Variants of a minibinder against a universal stress family protein

The target, a universal stress family protein from Pseudomonadota, has the sequence: MENPVILVSTDGSELSEKAIVTAAKLAKNLNTCVLGITVVKAKGSETAARTLDDVKDACQRVGVPCEVSEVVGTSIPDAILKVAQERDVRFIVMASRGLGTLGSLFIGSSTQQVLAKADRPVLVVR

The starting design, a 64-residue minibinder, has the sequence: MDLNLRKAIKLLIDPGLIKKIEDILKIERLSEETFKFETKDGWVATADAGRKPPFVIYLLNLND

Here is the predicted structure of the unmutated complex.
């Protein structure tokens, strides 16, 4: 069996870019690859393709192999968890919002739902 | 060093987020089971040793 992959979910946001870079660096340290996904209601949009190109570009800059995929689903956290169970995933990497009691959001709702149900380590990046 | 701190450090070392303990510049205990680390590579990380499964919240950009 090949080494488990690093799963990262992206919606194209600036916070997702930090998560992608973190996933790529982690994959390089572990001698494995990145599985990048974006959750869509239907495959084939130009926006989804551009979002996944950002993953490929970041992985190329870091020097790690990557695979990207559109995942059809209405629930972002459920789609992420399903991919993690269907593939051999070492870490789930997700973006987050700021921490703190000073009015910053702690962790976004999709990220909180993944954390509540995950059966493997989750890295939450800000 | 107590058990929860040892577990929290392993959460950074085992996946390769840091290579060795000397890469840690600062440790702050946030609770009995949760610690904040600052590292030489410019990472800020919060490790929760009490959650099952345990995990790291990775907070970027000490140096950028």

The site on the target comprises a strand running from Val122 to Val125, the helical residues Thr22, Lys25, Leu26, Asn29, Leu30 and Leu115, and loop residues including Phe91, Leu105, Ala118 to Pro121, and Arg126. All structures and binding effects described here are computed, not measured. Each variant is compared with its parent, the best design up to that point.

The first variant carries p.Pro15Val, and it is predicted to bind far more tightly than the starting design. With proline at this position in its first helix, the binder cannot be placed reliably on the target. With valine it can, and the new side chain rests against target Phe91 and Leu123. Valine probably helps by covering this hydrophobic patch, and may also steady the helix by supplying the backbone NH that proline lacks. This variant becomes the parent.

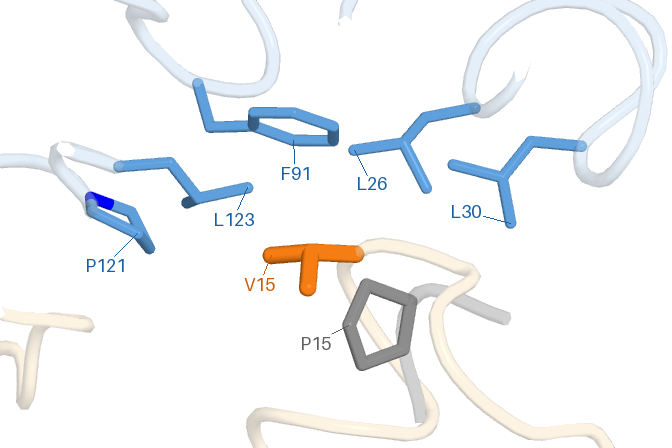
Close-up of p.Pro15Val, with the old side chain in gray, the new one in orange, and target Leu26, Leu30, Phe91, Pro121 and Leu123 in blue. These views use one predicted model apiece and draw its polar contacts as dashes; the discussion ignores those that don't recur across predictions.

The p.Phe55Gln mutation boosts predicted affinity for the target. Phe55, in the binder's fourth strand, lies against target Leu115. Glutamine keeps that contact, extends to target Pro121 and Val122, and hydrogen bonds to the backbone of Arg120 and Val122. The gain plausibly comes from its amide, which can satisfy exposed backbone groups as a phenyl ring cannot. The mutation is retained, making the parent p.Pro15Val + p.Phe55Gln.

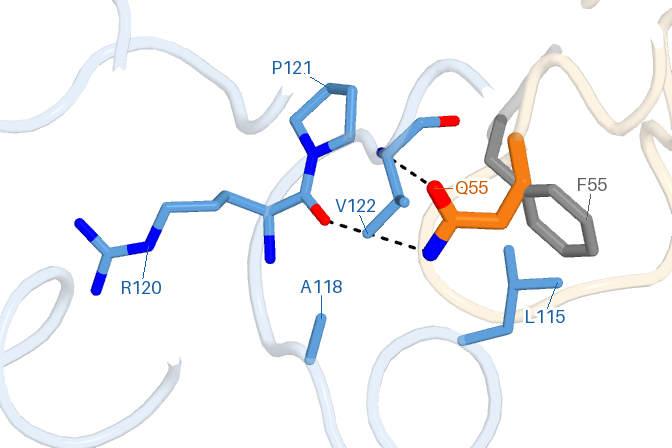
Close-up of p.Phe55Gln with target Leu115, Arg120, Pro121 and Val122.

Introducing p.Leu59Phe is expected to lower binding sharply, and the parent stands. Binder Leu59, also in the fourth strand, contacts target Leu123 and Val125 while its backbone pairs with Val124 and Arg126. Phenylalanine preserves all of this and reaches target Thr22, but binder Trp43 loses its own contact with that threonine. The larger ring may therefore be crowding a useful neighbor.

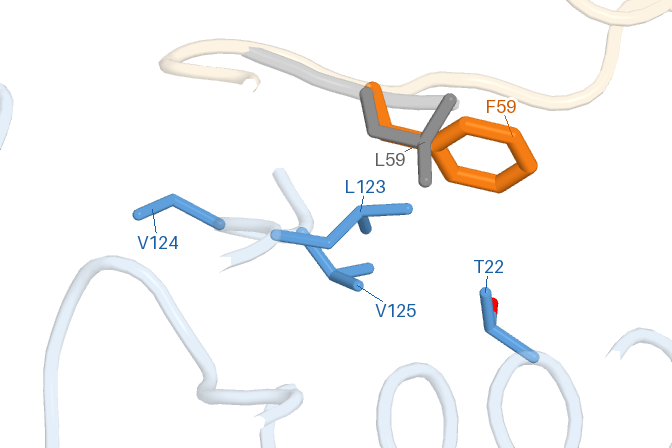
Close-up of p.Leu59Phe with target Thr22, Leu123, Val124 and Val125.

With p.Gly16Ile under evaluation, the result is a far looser predicted binder than the parent. The backbone of Gly16, in a binder loop, hydrogen bonds to target Asn29. Isoleucine exchanges that bond for contact with target Leu30, while binder Leu17 parts from target Leu26 and binder Trp43 from target Lys25. A new contact between binder Ile57 and target Leu115 does not compensate. The branched side chain seems to shift the loop along the target helix.

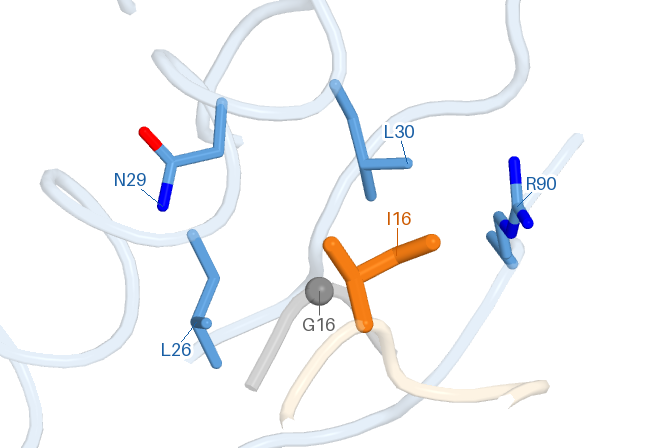
Close-up of p.Gly16Ile with target Leu26, Asn29, Leu30 and Arg90.

The p.Pro53Lys mutation compromises computed affinity. Pro53 sits in a binder loop against target Asp119 and Arg120, whereas lysine only grazes target Ala118. Binder Trp43 also loses contact with target Leu26. No salt bridge to the aspartate appears, and the positive charge may be poorly accommodated beside the arginine.

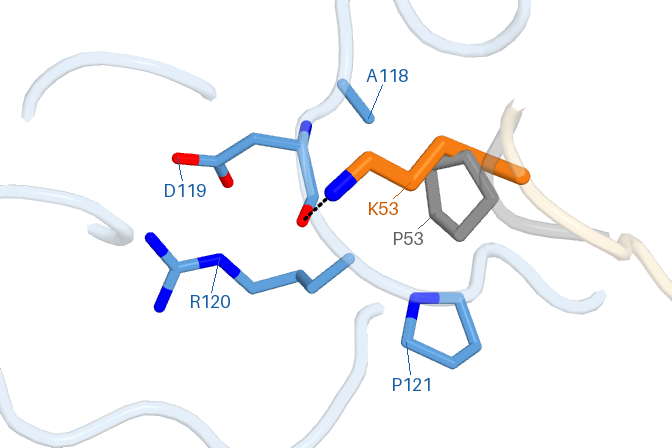
Close-up of p.Pro53Lys with target Ala118, Asp119, Arg120 and Pro121.

Introducing p.Trp43Gln is predicted to lower binding greatly. From the binder's third strand, Trp43 spans Thr22, Lys25 and Leu26 on the target helix. Glutamine makes no lasting contact with the target, and binder Leu59 comes away from target Leu123. The broad indole likely provides a nonpolar surface, and support for nearby packing, that a smaller polar side chain cannot replace.

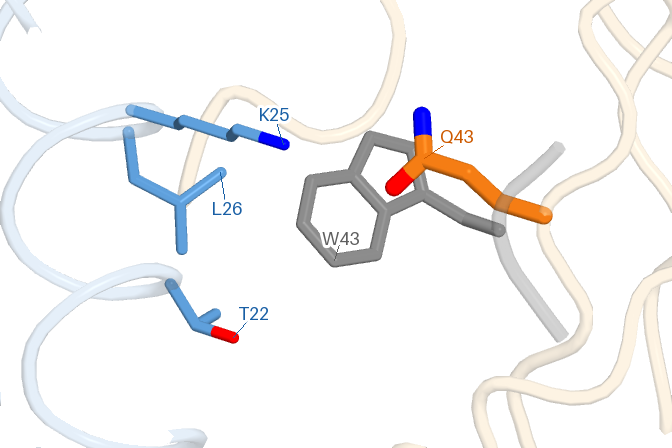
Close-up of p.Trp43Gln with target Thr22, Lys25 and Leu26.

The next variant carries p.Ile13Lys, and in the model it binds about as tightly as the parent, which is kept. At this position in the binder's first helix, isoleucine and lysine both merely brush target Leu30. So marginal a contact presumably leaves the charge free to remain in solvent.

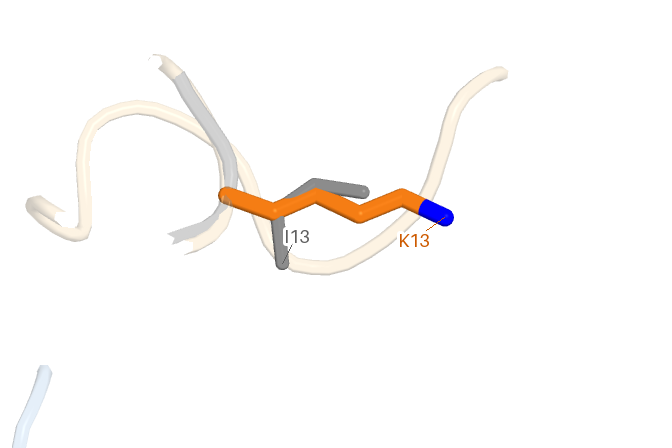
Close-up of p.Ile13Lys, with no target residue near enough to be drawn.

The p.Val56Phe mutation severely compromises predicted affinity. Binder Val56 joins the fourth strand to the target strand through backbone hydrogen bonds with Val122 and Val124, and it also contacts target Leu123. Phenylalanine retains only the pairing with Val122, and binder Trp43 separates from target Leu26. Valine is compact and favors strand geometry; the aromatic ring is probably too bulky to let the strands lie together.

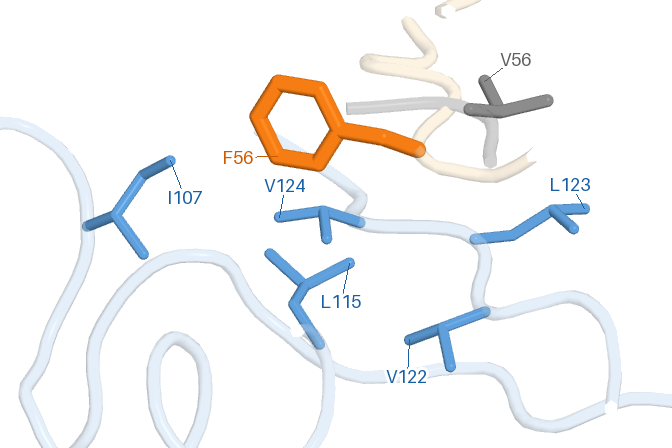
Close-up of p.Val56Phe with target Ile107, Leu115 and Val122 to Val124.

Introducing p.Tyr58Glu is expected to leave binding essentially intact, and the mutation is not carried forward. Tyr58, in the binder's fourth strand, leans on target Leu105 and Arg126. Glutamate stays against the arginine and forms a salt bridge with it, but gives up the leucine, while binder Trp43 loses target Leu26. These changes may cancel, or the ion pair may be worth little in competition with water.

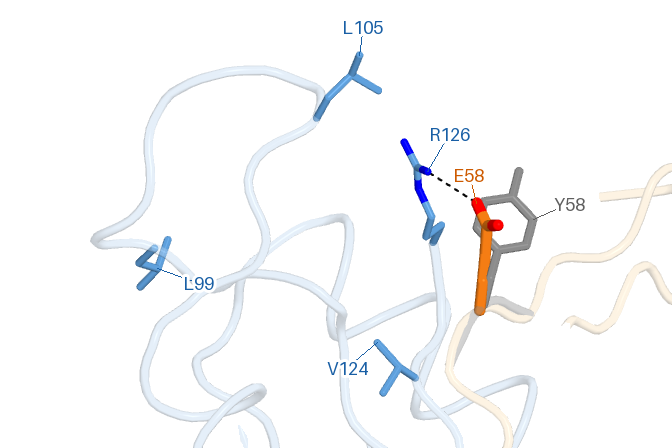
Close-up of p.Tyr58Glu with target Leu99, Leu105, Val124 and Arg126.

When p.Phe35Ile is evaluated, the resulting binder is computed to be about as tight as the parent and does not replace it. Neither residue makes a persistent target contact from this position in the binder's second strand, which is consistent with the neutral result.

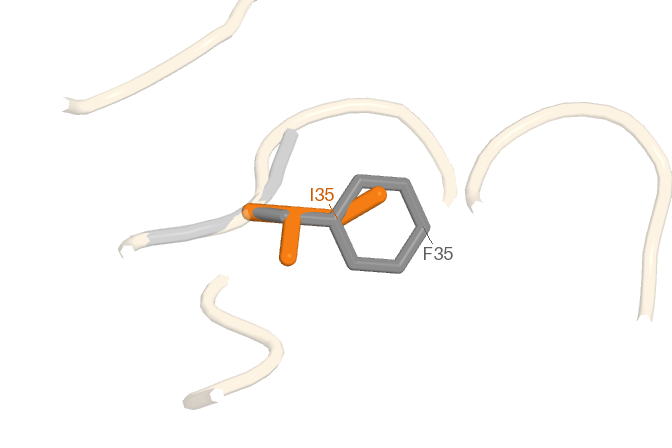
Close-up of p.Phe35Ile, with no target residue close enough to appear.

The p.Val56Trp mutation greatly compromises modelled affinity. Tryptophan touches target Pro121 but loses valine's backbone pairing with target Val122 and Val124 and its contact with Leu123. The disturbance spreads: binder Pro53 leaves target Arg120, and binder Gln55 loses both target Pro121 and its hydrogen bond to Val122. Farther along, binder Leu59 and Leu60 gain contacts with target Arg126 and Val125, respectively. As with phenylalanine, a large ring appears to pry part of the strand away.

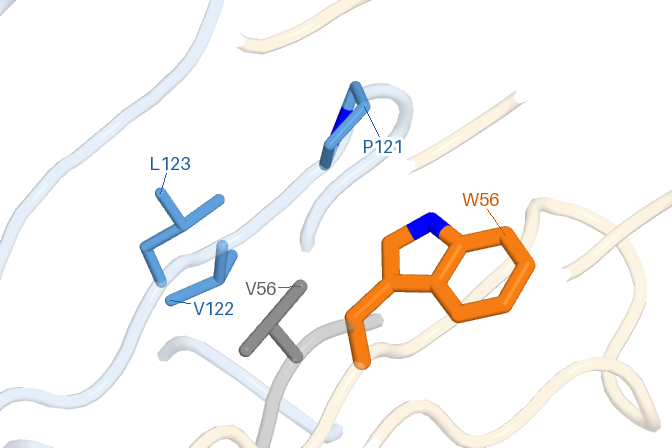
Close-up of p.Val56Trp with target Pro121, Val122 and Leu123.

Introducing p.Tyr58Val leaves predicted binding about where it was, so the parent is unchanged. Valine keeps the contact with target Arg126 and drops the one with Leu105. Together with the glutamate variant, this suggests that binder position 58 needs neither an aromatic ring nor contact with that leucine.

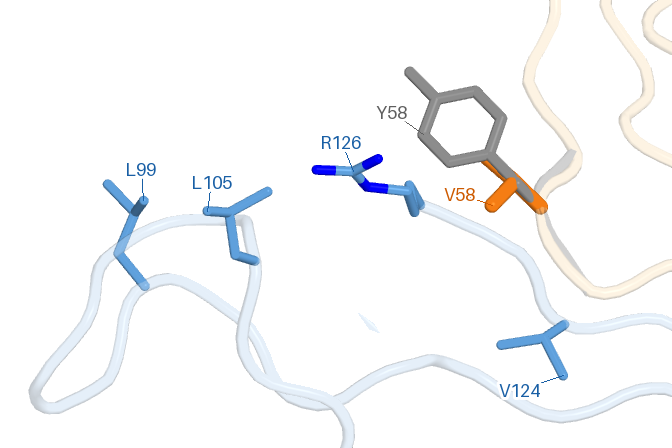
Close-up of p.Tyr58Val with target Leu99, Leu105, Val124 and Arg126.

The variant bearing p.Val15Lys is predicted to be a far looser binder than the parent. In the parent, binder Val15 nestles among target Phe91, Pro121 and Leu123; with lysine, no dependable binding arrangement emerges. The likely cause is the cost of burying a charge in a nonpolar patch, in contrast to lysine at the peripheral binder position 13.

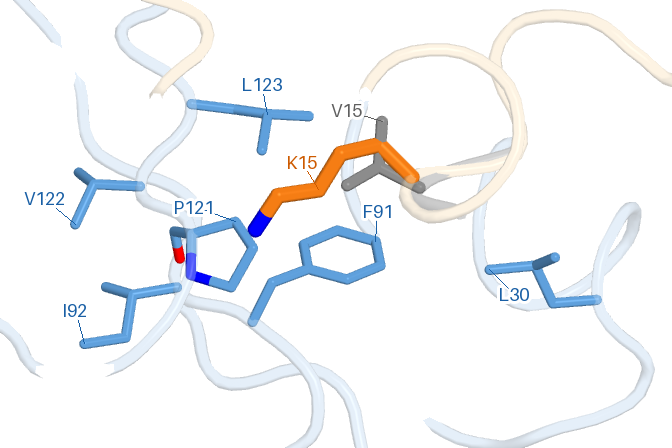
Close-up of p.Val15Lys, superimposed on the parent's pose, with target Leu30, Phe91, Ile92 and Pro121 to Leu123.

The p.Ile13His mutation spares computed affinity and is not adopted. Histidine, like isoleucine and lysine, only skims target Leu30. The similar behavior of aliphatic, charged and aromatic residues implies that this binder side chain contributes little to the interface.

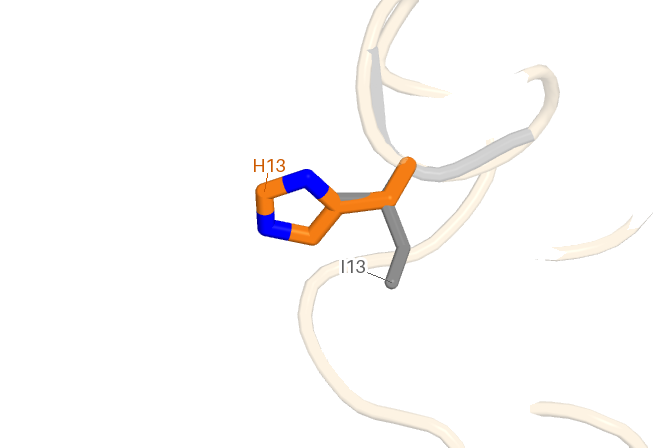
Close-up of p.Ile13His, with no target residue within drawing range.

Introducing p.Leu59Ile is expected to lower binding. Isoleucine maintains the backbone pairing with target Val124 and Arg126 and the contact with Val125, but no longer meets target Leu123. Because the two side chains are isomers, shape is the probable explanation: branching nearer the backbone seems to prevent isoleucine from bridging both hydrophobic target residues.

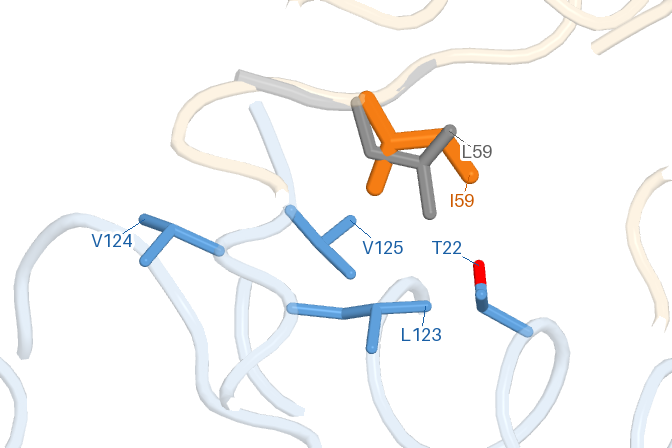
Close-up of p.Leu59Ile with target Thr22, Leu123, Val124 and Val125.

Evaluation of p.Leu59Gly gives a looser predicted binder than the parent. Glycine makes only glancing contact with target Arg126, losing both leucine's hydrophobic contacts and its backbone pairing. Binder Tyr58 picks up a backbone hydrogen bond with target Val124, which may soften the loss. A flexible residue without a side chain apparently holds this end of the strand poorly.

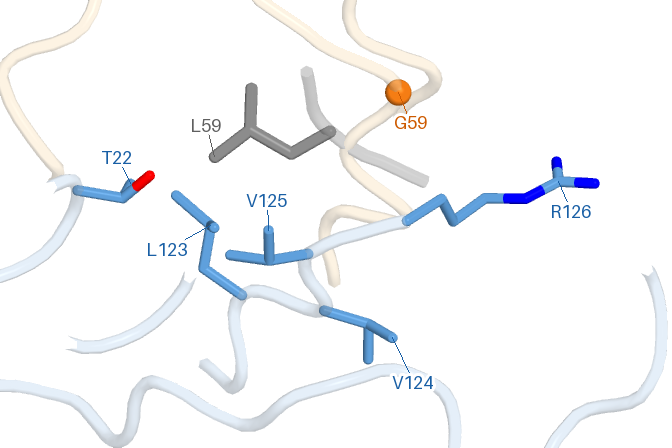
Close-up of p.Leu59Gly with target Thr22 and Leu123 to Arg126.

The p.Gly16Leu mutation heavily compromises predicted affinity. Whereas binder Gly16 lies close enough to hydrogen bond to target Asn29, the leucine variant has no trustworthy placement on the target, so its contacts cannot be interpreted. The result echoes that for isoleucine and suggests that this loop position has little room for bulk.

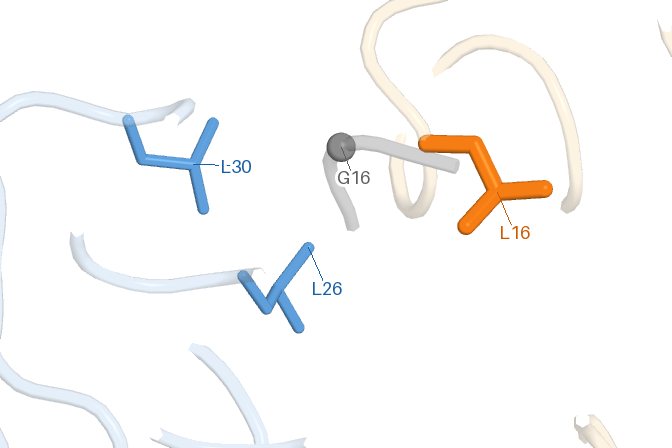
Close-up of p.Gly16Leu with target Leu26 and Leu30.

Introducing p.Pro53Gln is predicted to leave binding roughly intact, and the parent is retained. Glutamine preserves proline's contacts with target Asp119 and Arg120 and adds target Pro121. The rigid ring thus seems dispensable, and the penalty for lysine more likely reflects its charge or its failure to stay against this target loop.

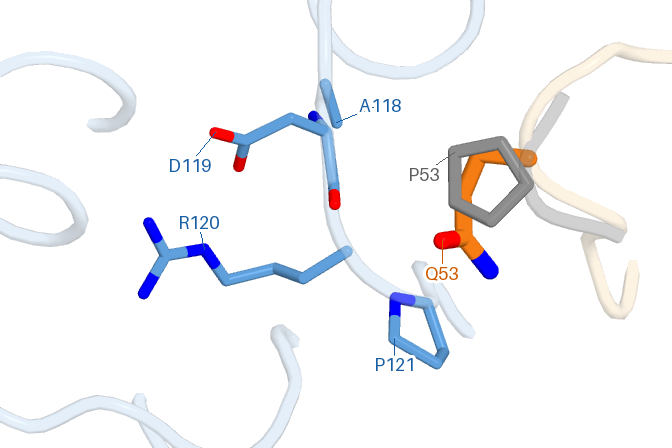
Close-up of p.Pro53Gln with target Ala118, Asp119, Arg120 and Pro121.

With p.Gly16Gln, the resulting binder is modelled as looser than the parent. Glutamine contacts target Leu30 in place of the backbone hydrogen bond to Asn29, and binder Trp43 loses target Lys25. The penalty is smaller than for isoleucine or leucine, yet all three replacements fall short, which points to a need for glycine's small size or backbone freedom.

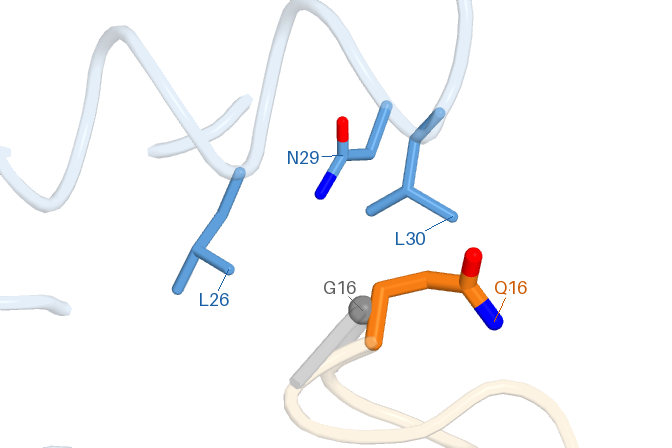
Close-up of p.Gly16Gln with target Leu26, Asn29 and Leu30.

The best design overall is p.Pro15Val + p.Phe55Gln, which has a confidently modelled interface and is predicted to bind far better than the starting design. Its sequence is: MDLNLRKAIKLLIDVGLIKKIEDILKIERLSEETFKFETKDGWVATADAGRKPPQVIYLLNLND

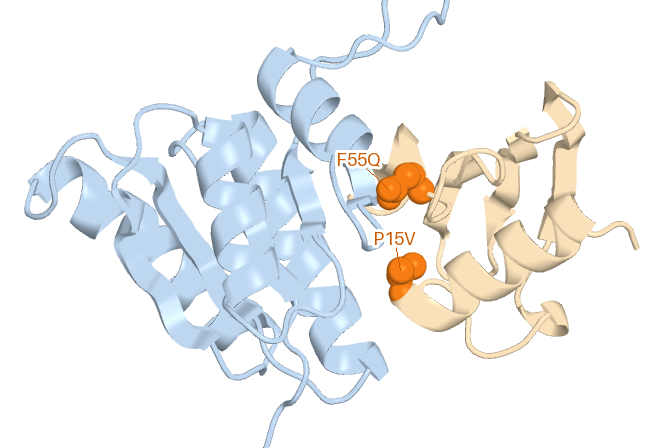
The whole final complex, with the target in pale blue, the binder in pale orange, and the side chains from p.Pro15Val + p.Phe55Gln as orange spheres.

Against this target, the predictions favor a binder strand that pairs with the target backbone from Val122 to Arg126, flanked by closely fitted hydrophobic side chains. Along that binder strand they favor glutamine at 55 to hydrogen bond to the target backbone, a compact valine at 56, and leucine at 59 to span target Leu123 and Val125. Elsewhere on the binder they favor a small hydrophobic residue, valine, at 15 against target Phe91, Pro121 and Leu123, glycine at 16 beside target Asn29, and tryptophan at 43 across target Thr22, Lys25 and Leu26. The final model also places binder Leu11 on target Pro121, binder Leu17 on target Leu26, and binder Asp64 in a salt bridge with target Lys25, although no variant tests these positions.

Binder positions 13, 35 and 58 tolerate the substitutions tried, and position 53 accepts glutamine as well as proline. The predictions disfavor proline or lysine at 15, larger residues at 16, glutamine at 43, lysine at 53, aromatic rings at 56 or 59, and isoleucine or glycine at 59. An added contact is not enough on its own: the favored side chains fit their part of the target while leaving the strand pairing and their neighbors' packing in place.